The target was the molecular chaperone Tir from Spirochaetota.

Target sequence: MSGLSKVESYLMELDLSYQEASANTFFIDDDTRGLPGIAITIDEPVVFIRAKVMVLPKIVNKELLETLLKLNATDIMHGAYGIDGNDIVLVDTLEYDNMDKNEFEAALDSIGMALSKHYAVLGKYRDK

Starting minibinder sequence: SAYIITLDQLAEVIQRLRENGAPARVLAEASNDLDPDSDRVVVRLIIIETVGGRKRLRPAPENDEEVDDDDVEDLVEALVEALR

Backbone model:
């Protein structure tokens, strides 16, 4: 690696607390910025951003699914809630070559705002 | 790569994928607003693959038709097979 990736360069410019797991994988855990536990993977041409929201309940009920779909439709401008194994996650993707720092920051801010804003709404489904 | 499905059917697909050990590799994302006059929603199923320790996204096999109850078992089987 003869220089910083665009991802790492942006993380440094934004002064975010992060750890590099490999040349292509970064973890952000920056509570003061509202960005807990976000994984970023570079898999060109895509940058994949993933945050764990909560454990998916053992019994998947319609009310939870409807809530997630409504949040996706009305309250998230970039990315979406999804289900990844036994986790409910927030995911977003960016195009590596075309993204700039503003797009990268906006994607992270969207996830951080959703995590904070939707915590209480999803609270009734936790630990079930 | 969009499915037209009821919430009951979607919940059943997710539950069966978990029972088959597949849900670690499939996202279900909303692609449209809910229509209050319809019992169906449009969702996108995206397979998350782990290749050489890296995660990759690809669309689930396409089906632009409405899913009925008989199709749920076939959809689950197709998704499980796609993840193998």
């Amino acid at each position: 690696m003869s220089g910083l990736s665009k991802v790492e360069s942006y993380l440094m410019e934004l002064d975010l607390s992060y750890q590099e797991a490999s040349a292509n994988t970064f973890f952000i855990d920056d509570d003061t910025r509202g960005l807990p536990g976000i994984a970023i993977t570079i898999d060109e041409p895509v940058v994949f951003i993933r945050a764990k929201v909560m454990v998916l309940p053992k019994i998947v009920n319609k009310e939870l699914l409807e809530t997630l779909l409504k949040l996706n439709a009305t309250d998230i401008m970039h990315g979406a809630y999804g289900i990844d194994g036994n986790d409910i996650v927030l995911v977003d993707t960016l195009e590596y070559d075309n993204m700039d720092k503003n797009e990268f920051e906006a994607a992270l801010d969207s996830i951080g705002m959703a995590l904070s804003k939707h915590y209480a709404v999803l609270g009734k489904y936790r630990d079930k | 790569s969009a499915y037209i499905i009821t919430l009951d059917q979607l919940a059943e697909v997710i539950q069966r994928l978990r029972e088959n050990g597949a849900p670690a590799r499939v996202l279900a994302e909303a692609s449209n607003d809910l229509d209050p006059d319809s019992d169906r929603v449009v969702v996108r199923l995206i397979i998350i693959e782990t290749v050489g320790g890296r995660k990759r996204l690809r669309p689930a096999p396409e089906n632009d038709e409405e899913v009925d109850d008989d199709d749920v078992e076939d959809l689950v089987e197709a998704l499980v097979e796609a993840l193998r």

Every structure and every effect on binding described here was computed rather than measured.

The first candidate was L10R/A24M/A30G. Binder Leu10 rested against target Leu65, while Ala24 grazed target Asp84 and Gly85, and Ala30 grazed target Leu69 and Asn72. Predicted binding fell sharply from that of the starting design. No reliable pose emerged, though a charge beside the target's Leu65 was one plausible cost.

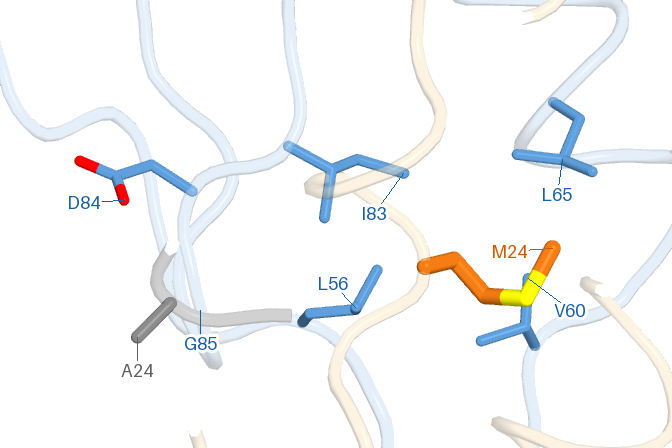
A24M is overlaid on the starting pose near target Ile83, Asp84 and Gly85, with the old side chain gray, the new one orange and target residues blue. Only one of the repeated predictions is pictured each time, with dashes for its possible hydrogen bonds; the text follows the consensus of the predictions, so the two can differ.

R18Q/L27Y replaced an arginine that hydrogen-bonded to target Asn86 and the backbone of Leu56, Pro57 and Lys58, and a leucine lying on target Gly82 and Val91. The predicted advantage went to the starting design. The candidate's placement was uncertain, but the shorter, neutral glutamine may have been unable to maintain those bonds.

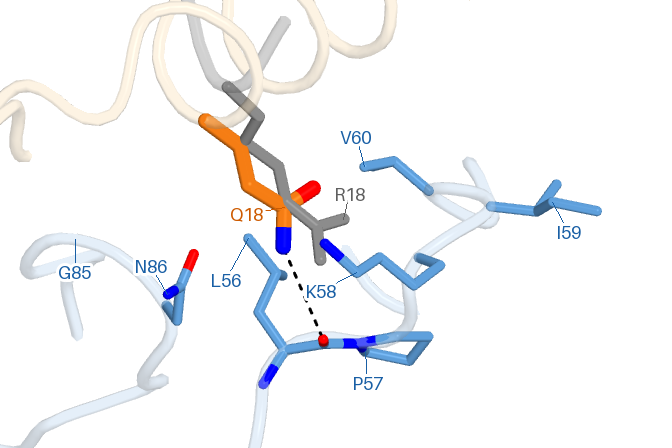
R18Q is shown beside target Leu56, Pro57, Lys58 and Asn86.

D8W/A11M/A28S changed the binder's Asp8, salt-bridged to target Lys62, its Ala11, against target Val60, and its Ala28, just reaching target Tyr81 and Gly82. With these mutations, binding was expected to weaken greatly. The two larger side chains may have crowded the first helix's contact face, although there was no dependable structure to confirm it.

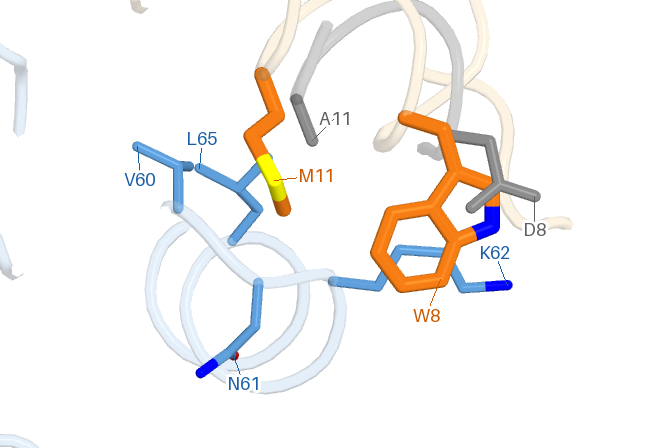
D8W/A11M is overlaid on the starting pose near target Val60, Lys62 and Leu65.

Q15V/V26S altered a glutamine hydrogen-bonded to the target backbone at Lys58 and Val60, and a valine that brushed target Ile83. Computed binding went down steeply. The new contacts could not be established, but a valine side chain cannot form glutamine's hydrogen bonds, which may have contributed.

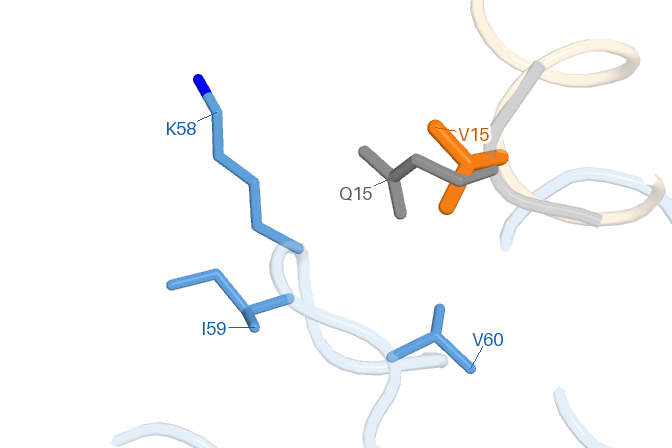
Q15V is shown with target Lys58, Ile59 and Val60.

R18L/L34E/L57M involved the binder's Arg18, bonded to the target's Leu56 to Lys58 loop, its Leu34, at the edge of target Glu66, and its Leu57, against target Phe48. The comparison of predicted binding favored the starting design. No pose could be trusted, though losing the arginine's hydrogen bonds was again a reasonable suspect.

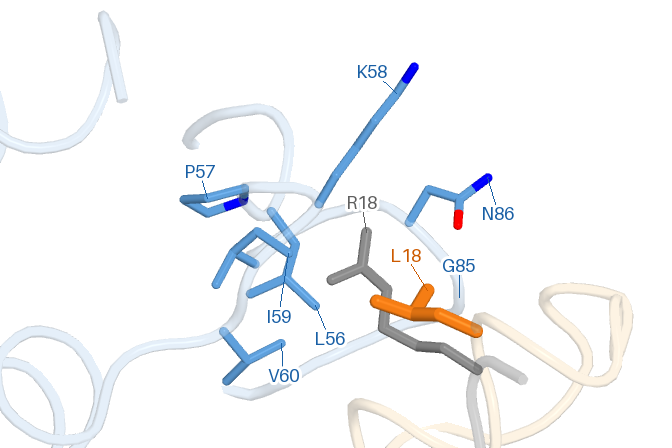
R18L is shown among target Leu56, Pro57, Lys58 and Asn86.

L7A/R54K/R56M replaced a leucine lying along target Lys62 and Glu66 and two arginines salt-bridged to target Asp43. Binder Arg54 also bonded to the backbone of target Ile42. Introducing the set was predicted to weaken binding. The geometry was unresolved, so reduced helix packing and poorer charge pairing both remained possible causes.

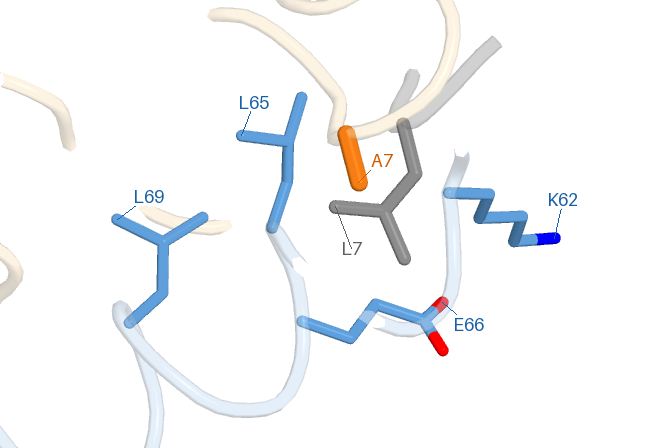
L7A is shown facing target Lys62, Leu65, Glu66 and Leu69.

L10D/A24L/K55D changed the leucine on target Leu65, the alanine near target Asp84 and Gly85, and a lysine that touched target Phe48 and paired with Asp84, close to Arg50. Modelled binding dropped a long way, and no credible pose was found. Aspartate probably suited neither the nonpolar contact at binder position 10 nor the acidic partner of position 55.

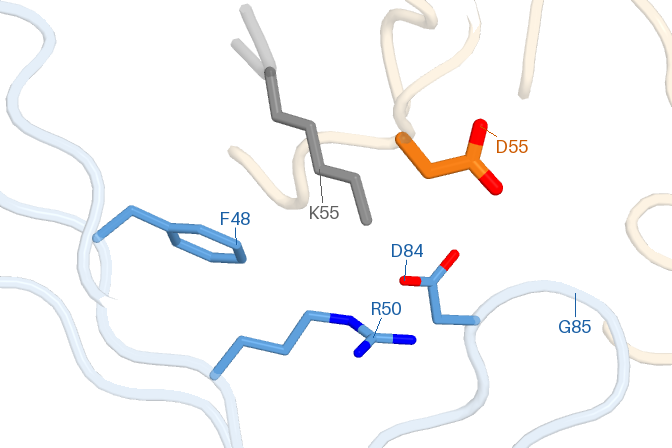
K55D is overlaid on the starting pose beside target Phe48, Arg50 and Asp84.

L7E/D8Q/Q15H altered the first helix, where the leucine met target Lys62 and Glu66, the aspartate paired with that lysine, and the glutamine bonded to the target's loop backbone. The starting design held a large predicted advantage and remained the best design so far. The pose was unreliable, but repulsion between binder Glu7 and target Glu66 could have played a part.

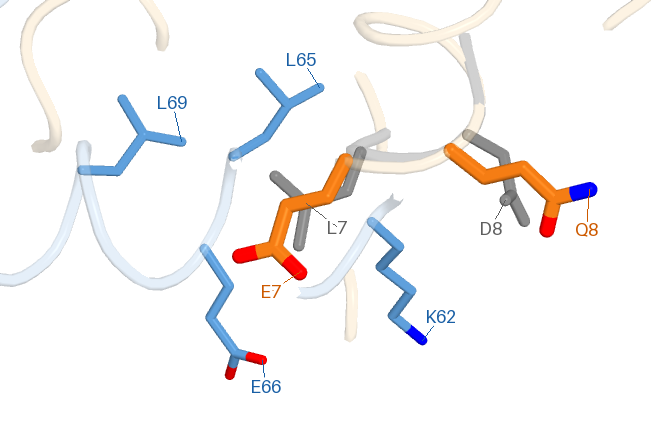
L7E/D8Q is shown with target Lys62, Leu65 and Glu66.

R25L/V26I lay in the binder's second strand, where the arginine only skimmed target Asp84 and Gly85, and the valine target Ile83. With this pair, binding was expected to improve, and it became the best design so far. Binder Leu25 formed a backbone-to-backbone hydrogen bond with target Ile83, and Ile26 met target Val91. The backbone of binder Leu27 also bonded to target Asn72, although its contact with Val91 was lost. A more hydrophobic strand probably settled better along the target's own.

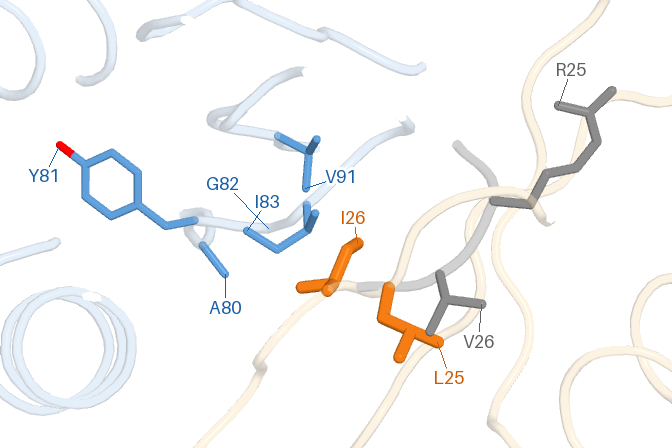
R25L/V26I is shown along target Ala80 to Ile83 and Val91.

Q15W/I26M/V43M, made on that design, replaced residues that respectively bonded to the target's Lys58 backbone, touched its Val91 and touched its Leu69. Predicted binding went down heavily. Binder Trp15 and Met43 held no lasting contact, and Met26 moved to target Ala80. Binder Ile14 and Arg18 also lost contacts with the target loop around Lys58, suggesting that the helix's hold there had loosened.

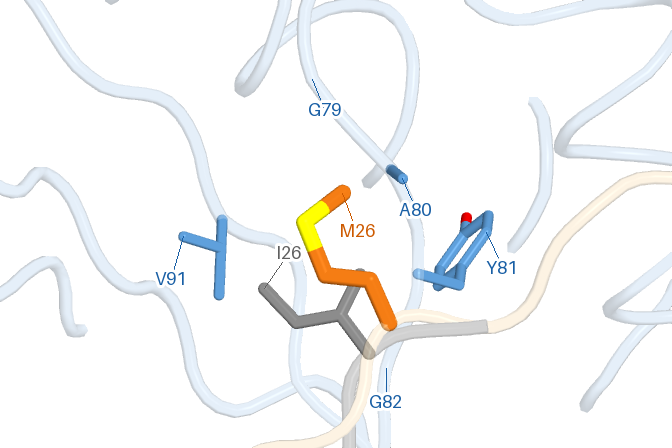
I26M is shown near target Ala80, Tyr81, Gly82 and Val91.

A24V/A28I enlarged two binder alanines, the first against target Asp84 and the second scarcely reaching target Asn72. The predicted advantage went to the candidate, and both mutations were carried forward. The pose shifted, with binder Ile28 packing against target Leu68 and Leu69 and bonding through its backbone to Asn72 and Tyr81. Binder Leu25 reached target Phe48 and Val91, and the backbone bond to target Ile83 passed to binder Ile26. Binder Val24 made only glancing contact, so filling the hydrophobic space at position 28 seemed the likelier cause, though neither mutation was tested alone.

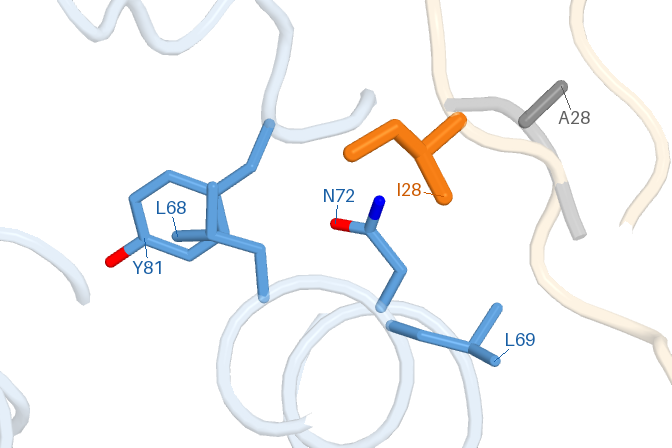
A28I is shown with target Leu68, Leu69, Asn72 and Tyr81.

L27V/I28S changed the leucine then on target Val91 and the isoleucine on target Leu68 and Leu69. These substitutions were predicted to weaken binding. Binder Val27 kept its partner, while Ser28 touched target Leu69 and hydrogen-bonded to Asn72 but lost Leu68 and Tyr81. A small polar side chain probably covered the target's leucines too poorly.

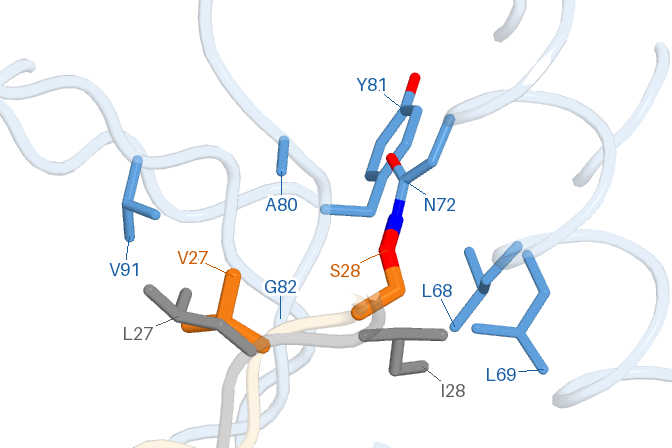
L27V/I28S is shown beside target Leu68, Leu69, Asn72 and Val91.

P23R/L34P/L83A changed two binder loop residues and one in the second helix, none in steady contact with the target. Computed binding went up, making this the best design so far. Binder Arg23 formed a salt bridge with target Asp84, despite the like charge of target Arg50 nearby, while binder Pro34 and Ala83 stayed out of contact. The bridge was the most direct explanation, but indirect effects of the other mutations could not be excluded.

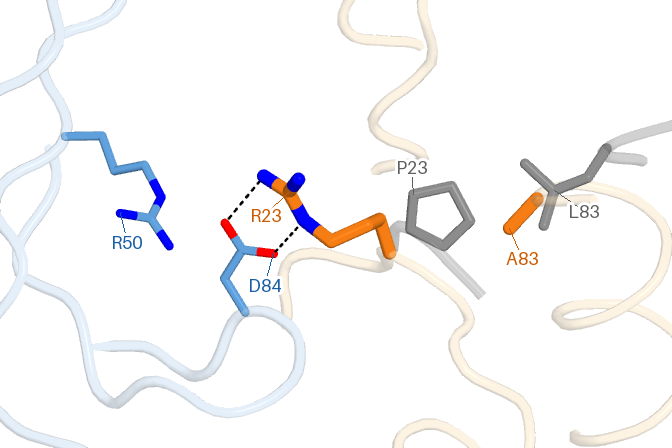
P23R/L83A is shown with target Arg50 and Asp84.

L10A/A30P replaced the leucine on target Leu65 and a loop alanine that grazed target Ala73. Predicted binding was roughly tied with the best design so far, which was retained. Binder Pro30 gained packing against target Leu69, while Ala10 hardly reached target Leu65. A gain and a loss may have cancelled.

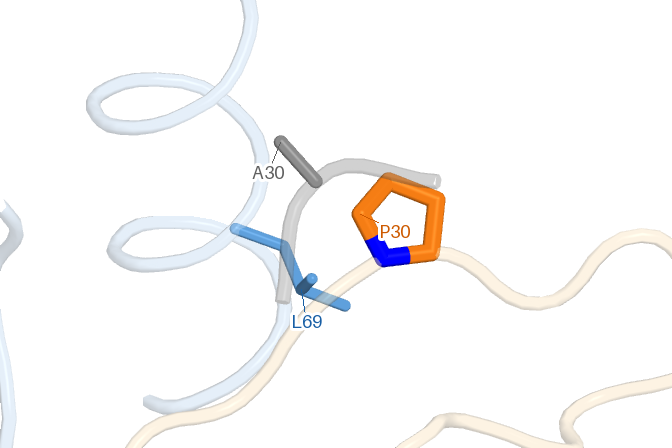
A30P is shown next to target Leu69.

I26V/A30P/V42G involved the binder's Ile26, backbone-paired with target Ile83, its Ala30, near target Ala73, and its Val42, which had no stable target contact. With these mutations, binding was expected to strengthen, and they were carried forward. Binder Val26 preserved the backbone bond, Pro30 lay against target Leu69 and Ala73, and binder Gly42 remained off the interface. Proline may have added packing and stiffened the loop, this time with binder Leu10 intact, but its effect was not isolated.

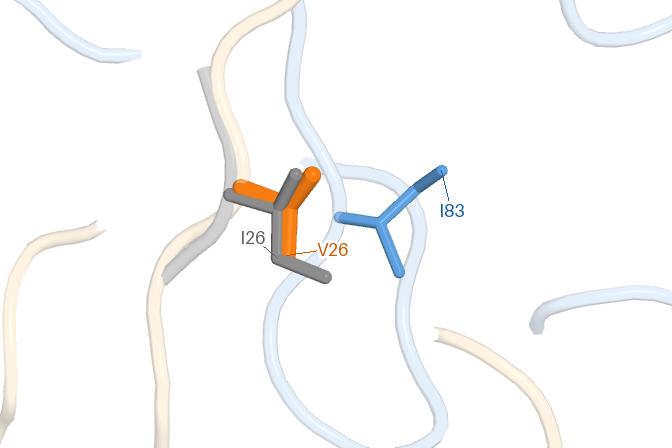
I26V is shown alongside target Ile83.

I28H/E29M/D39Q replaced the isoleucine nestled among target Leu65, Leu68 and Leu69, a glutamate brushing that Leu69, and an aspartate salt-bridged to target Lys62. Modelled binding fell markedly. Binder His28 retained only target Leu69, and neither of the other new residues made lasting contact. Like serine, histidine was probably too polar for the leucine patch, and the lost bridge may have added to the cost.

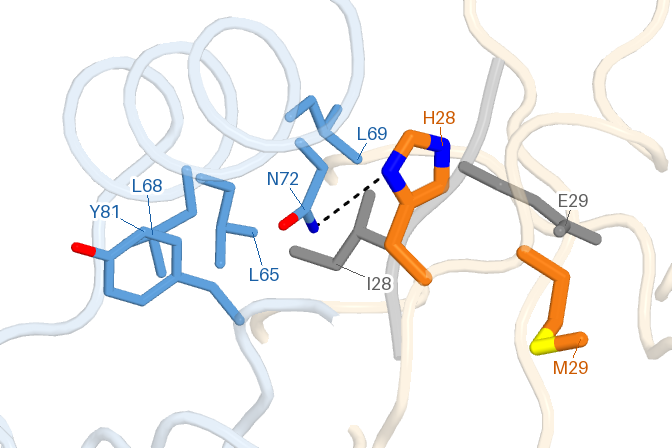
I28H/E29M is shown near target Leu65, Leu68, Leu69 and Asn72.

R18E/R23Q/L27Y changed the arginine bonded to the target's loop backbone and Asn86, the arginine paired with target Asp84, and a leucine lightly touching target Ala80 to Gly82 and Val91. The best design so far had a wide predicted advantage. Binder Glu18 lost the hydrogen bonds and Gln23 disengaged, although Tyr27 gained packing against target Ala80 and Val91. Glutamate cannot donate hydrogen bonds to backbone carbonyls as arginine does, and the added packing apparently could not offset the lost polar contacts.

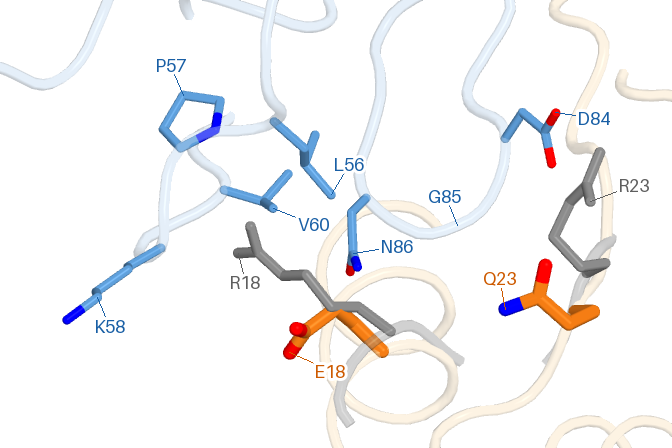
R18E/R23Q is shown with target Leu56 to Lys58 and Asp84 to Asn86.

L7R/I48Y replaced a leucine against target Lys62, Leu65 and Glu66 and an isoleucine at the fringe of target Asp84. Introducing the pair was predicted to weaken binding. Binder Arg7 nevertheless salt-bridged to target Glu66, and Tyr48 hydrogen-bonded to target Asp84. Binder positions 7, 14 and 28 all lost their packing against target Leu65, which probably mattered more than the new polar bonds.

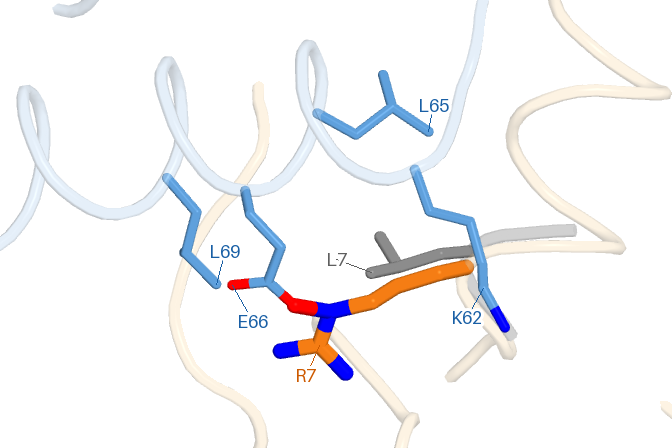
L7R is shown facing target Lys62, Leu65, Glu66 and Leu69.

A11R/I14M/L57E changed the alanine on target Val60, the isoleucine on target Val60, Leu65 and Ile83, and the leucine that touched target Phe48 and bonded through its backbone to Asp43. Predicted binding went down sharply. Binder Arg11 and Met14 both extended their packing, and Glu57 traded the backbone bond for a salt bridge with target Arg50. Binder Leu7 lost target Leu65, but the contacts did not explain so large a fall.

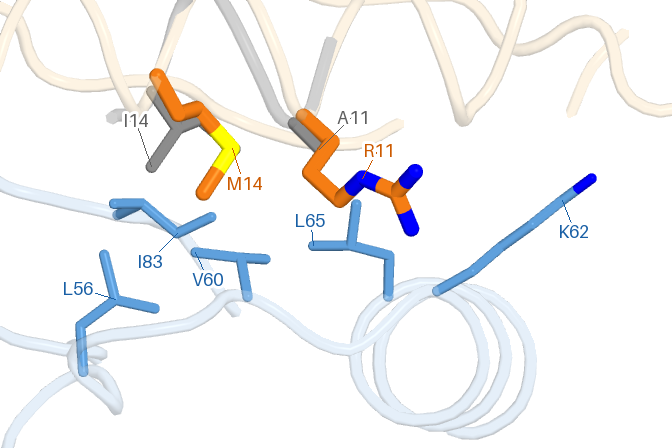
A11R/I14M is shown among target Leu56, Val60, Leu65 and Ile83.

The best design overall was the candidate made with I26V/A30P/V42G, which had a confidently modelled interface and was predicted to bind far better than the start. It carried P23R/A24V/R25L/A28I/A30P/L34P/V42G/L83A, position 26 having returned to valine.

Final sequence: SAYIITLDQLAEVIQRLRENGARVLVLIEPSNDPDPDSDRVGVRLIIIETVGGRKRLRPAPENDEEVDDDDVEDLVEALVEAAR

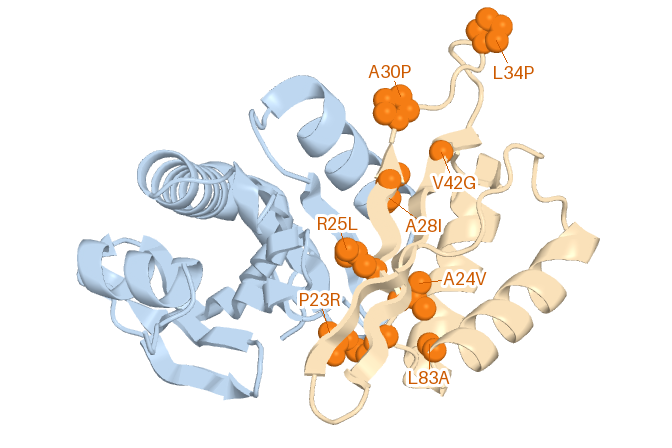
The whole final complex is shown with the target pale blue, the binder pale orange and the side chains that differ from the start as orange spheres.

The predictions favored nonpolar cover for the target's Leu65, Leu68 and Leu69, supplied by the binder's Leu7, Leu10, Ile14, Ile28 and Pro30, with a small Ala11 against target Val60. Along the target's strands, they favored binder Leu25 against target Phe48 and Val91, binder Leu57 against the same Phe48, and a valine or isoleucine at binder position 26, backbone-paired with target Ile83.

Around that core, the preferred design bonded to the target's Leu56 to Lys58 backbone through the hydrogen-bond donors Gln15 and Arg18. It also matched charges, pairing binder Arg23 with target Asp84, binder Asp39 with target Lys62, and binder Arg56 with target Asp43.

The predictions disfavored candidates that replaced binder Gln15 or Arg18, put a charge at binder position 7, 10 or 57, enlarged position 11, or made position 28 polar. New salt bridges did not rescue candidates that lost packing against target Leu65. Because every candidate combined mutations, these preferences remained inferences, best supported where different substitutions pointed the same way, as at binder positions 7, 15, 18 and 28.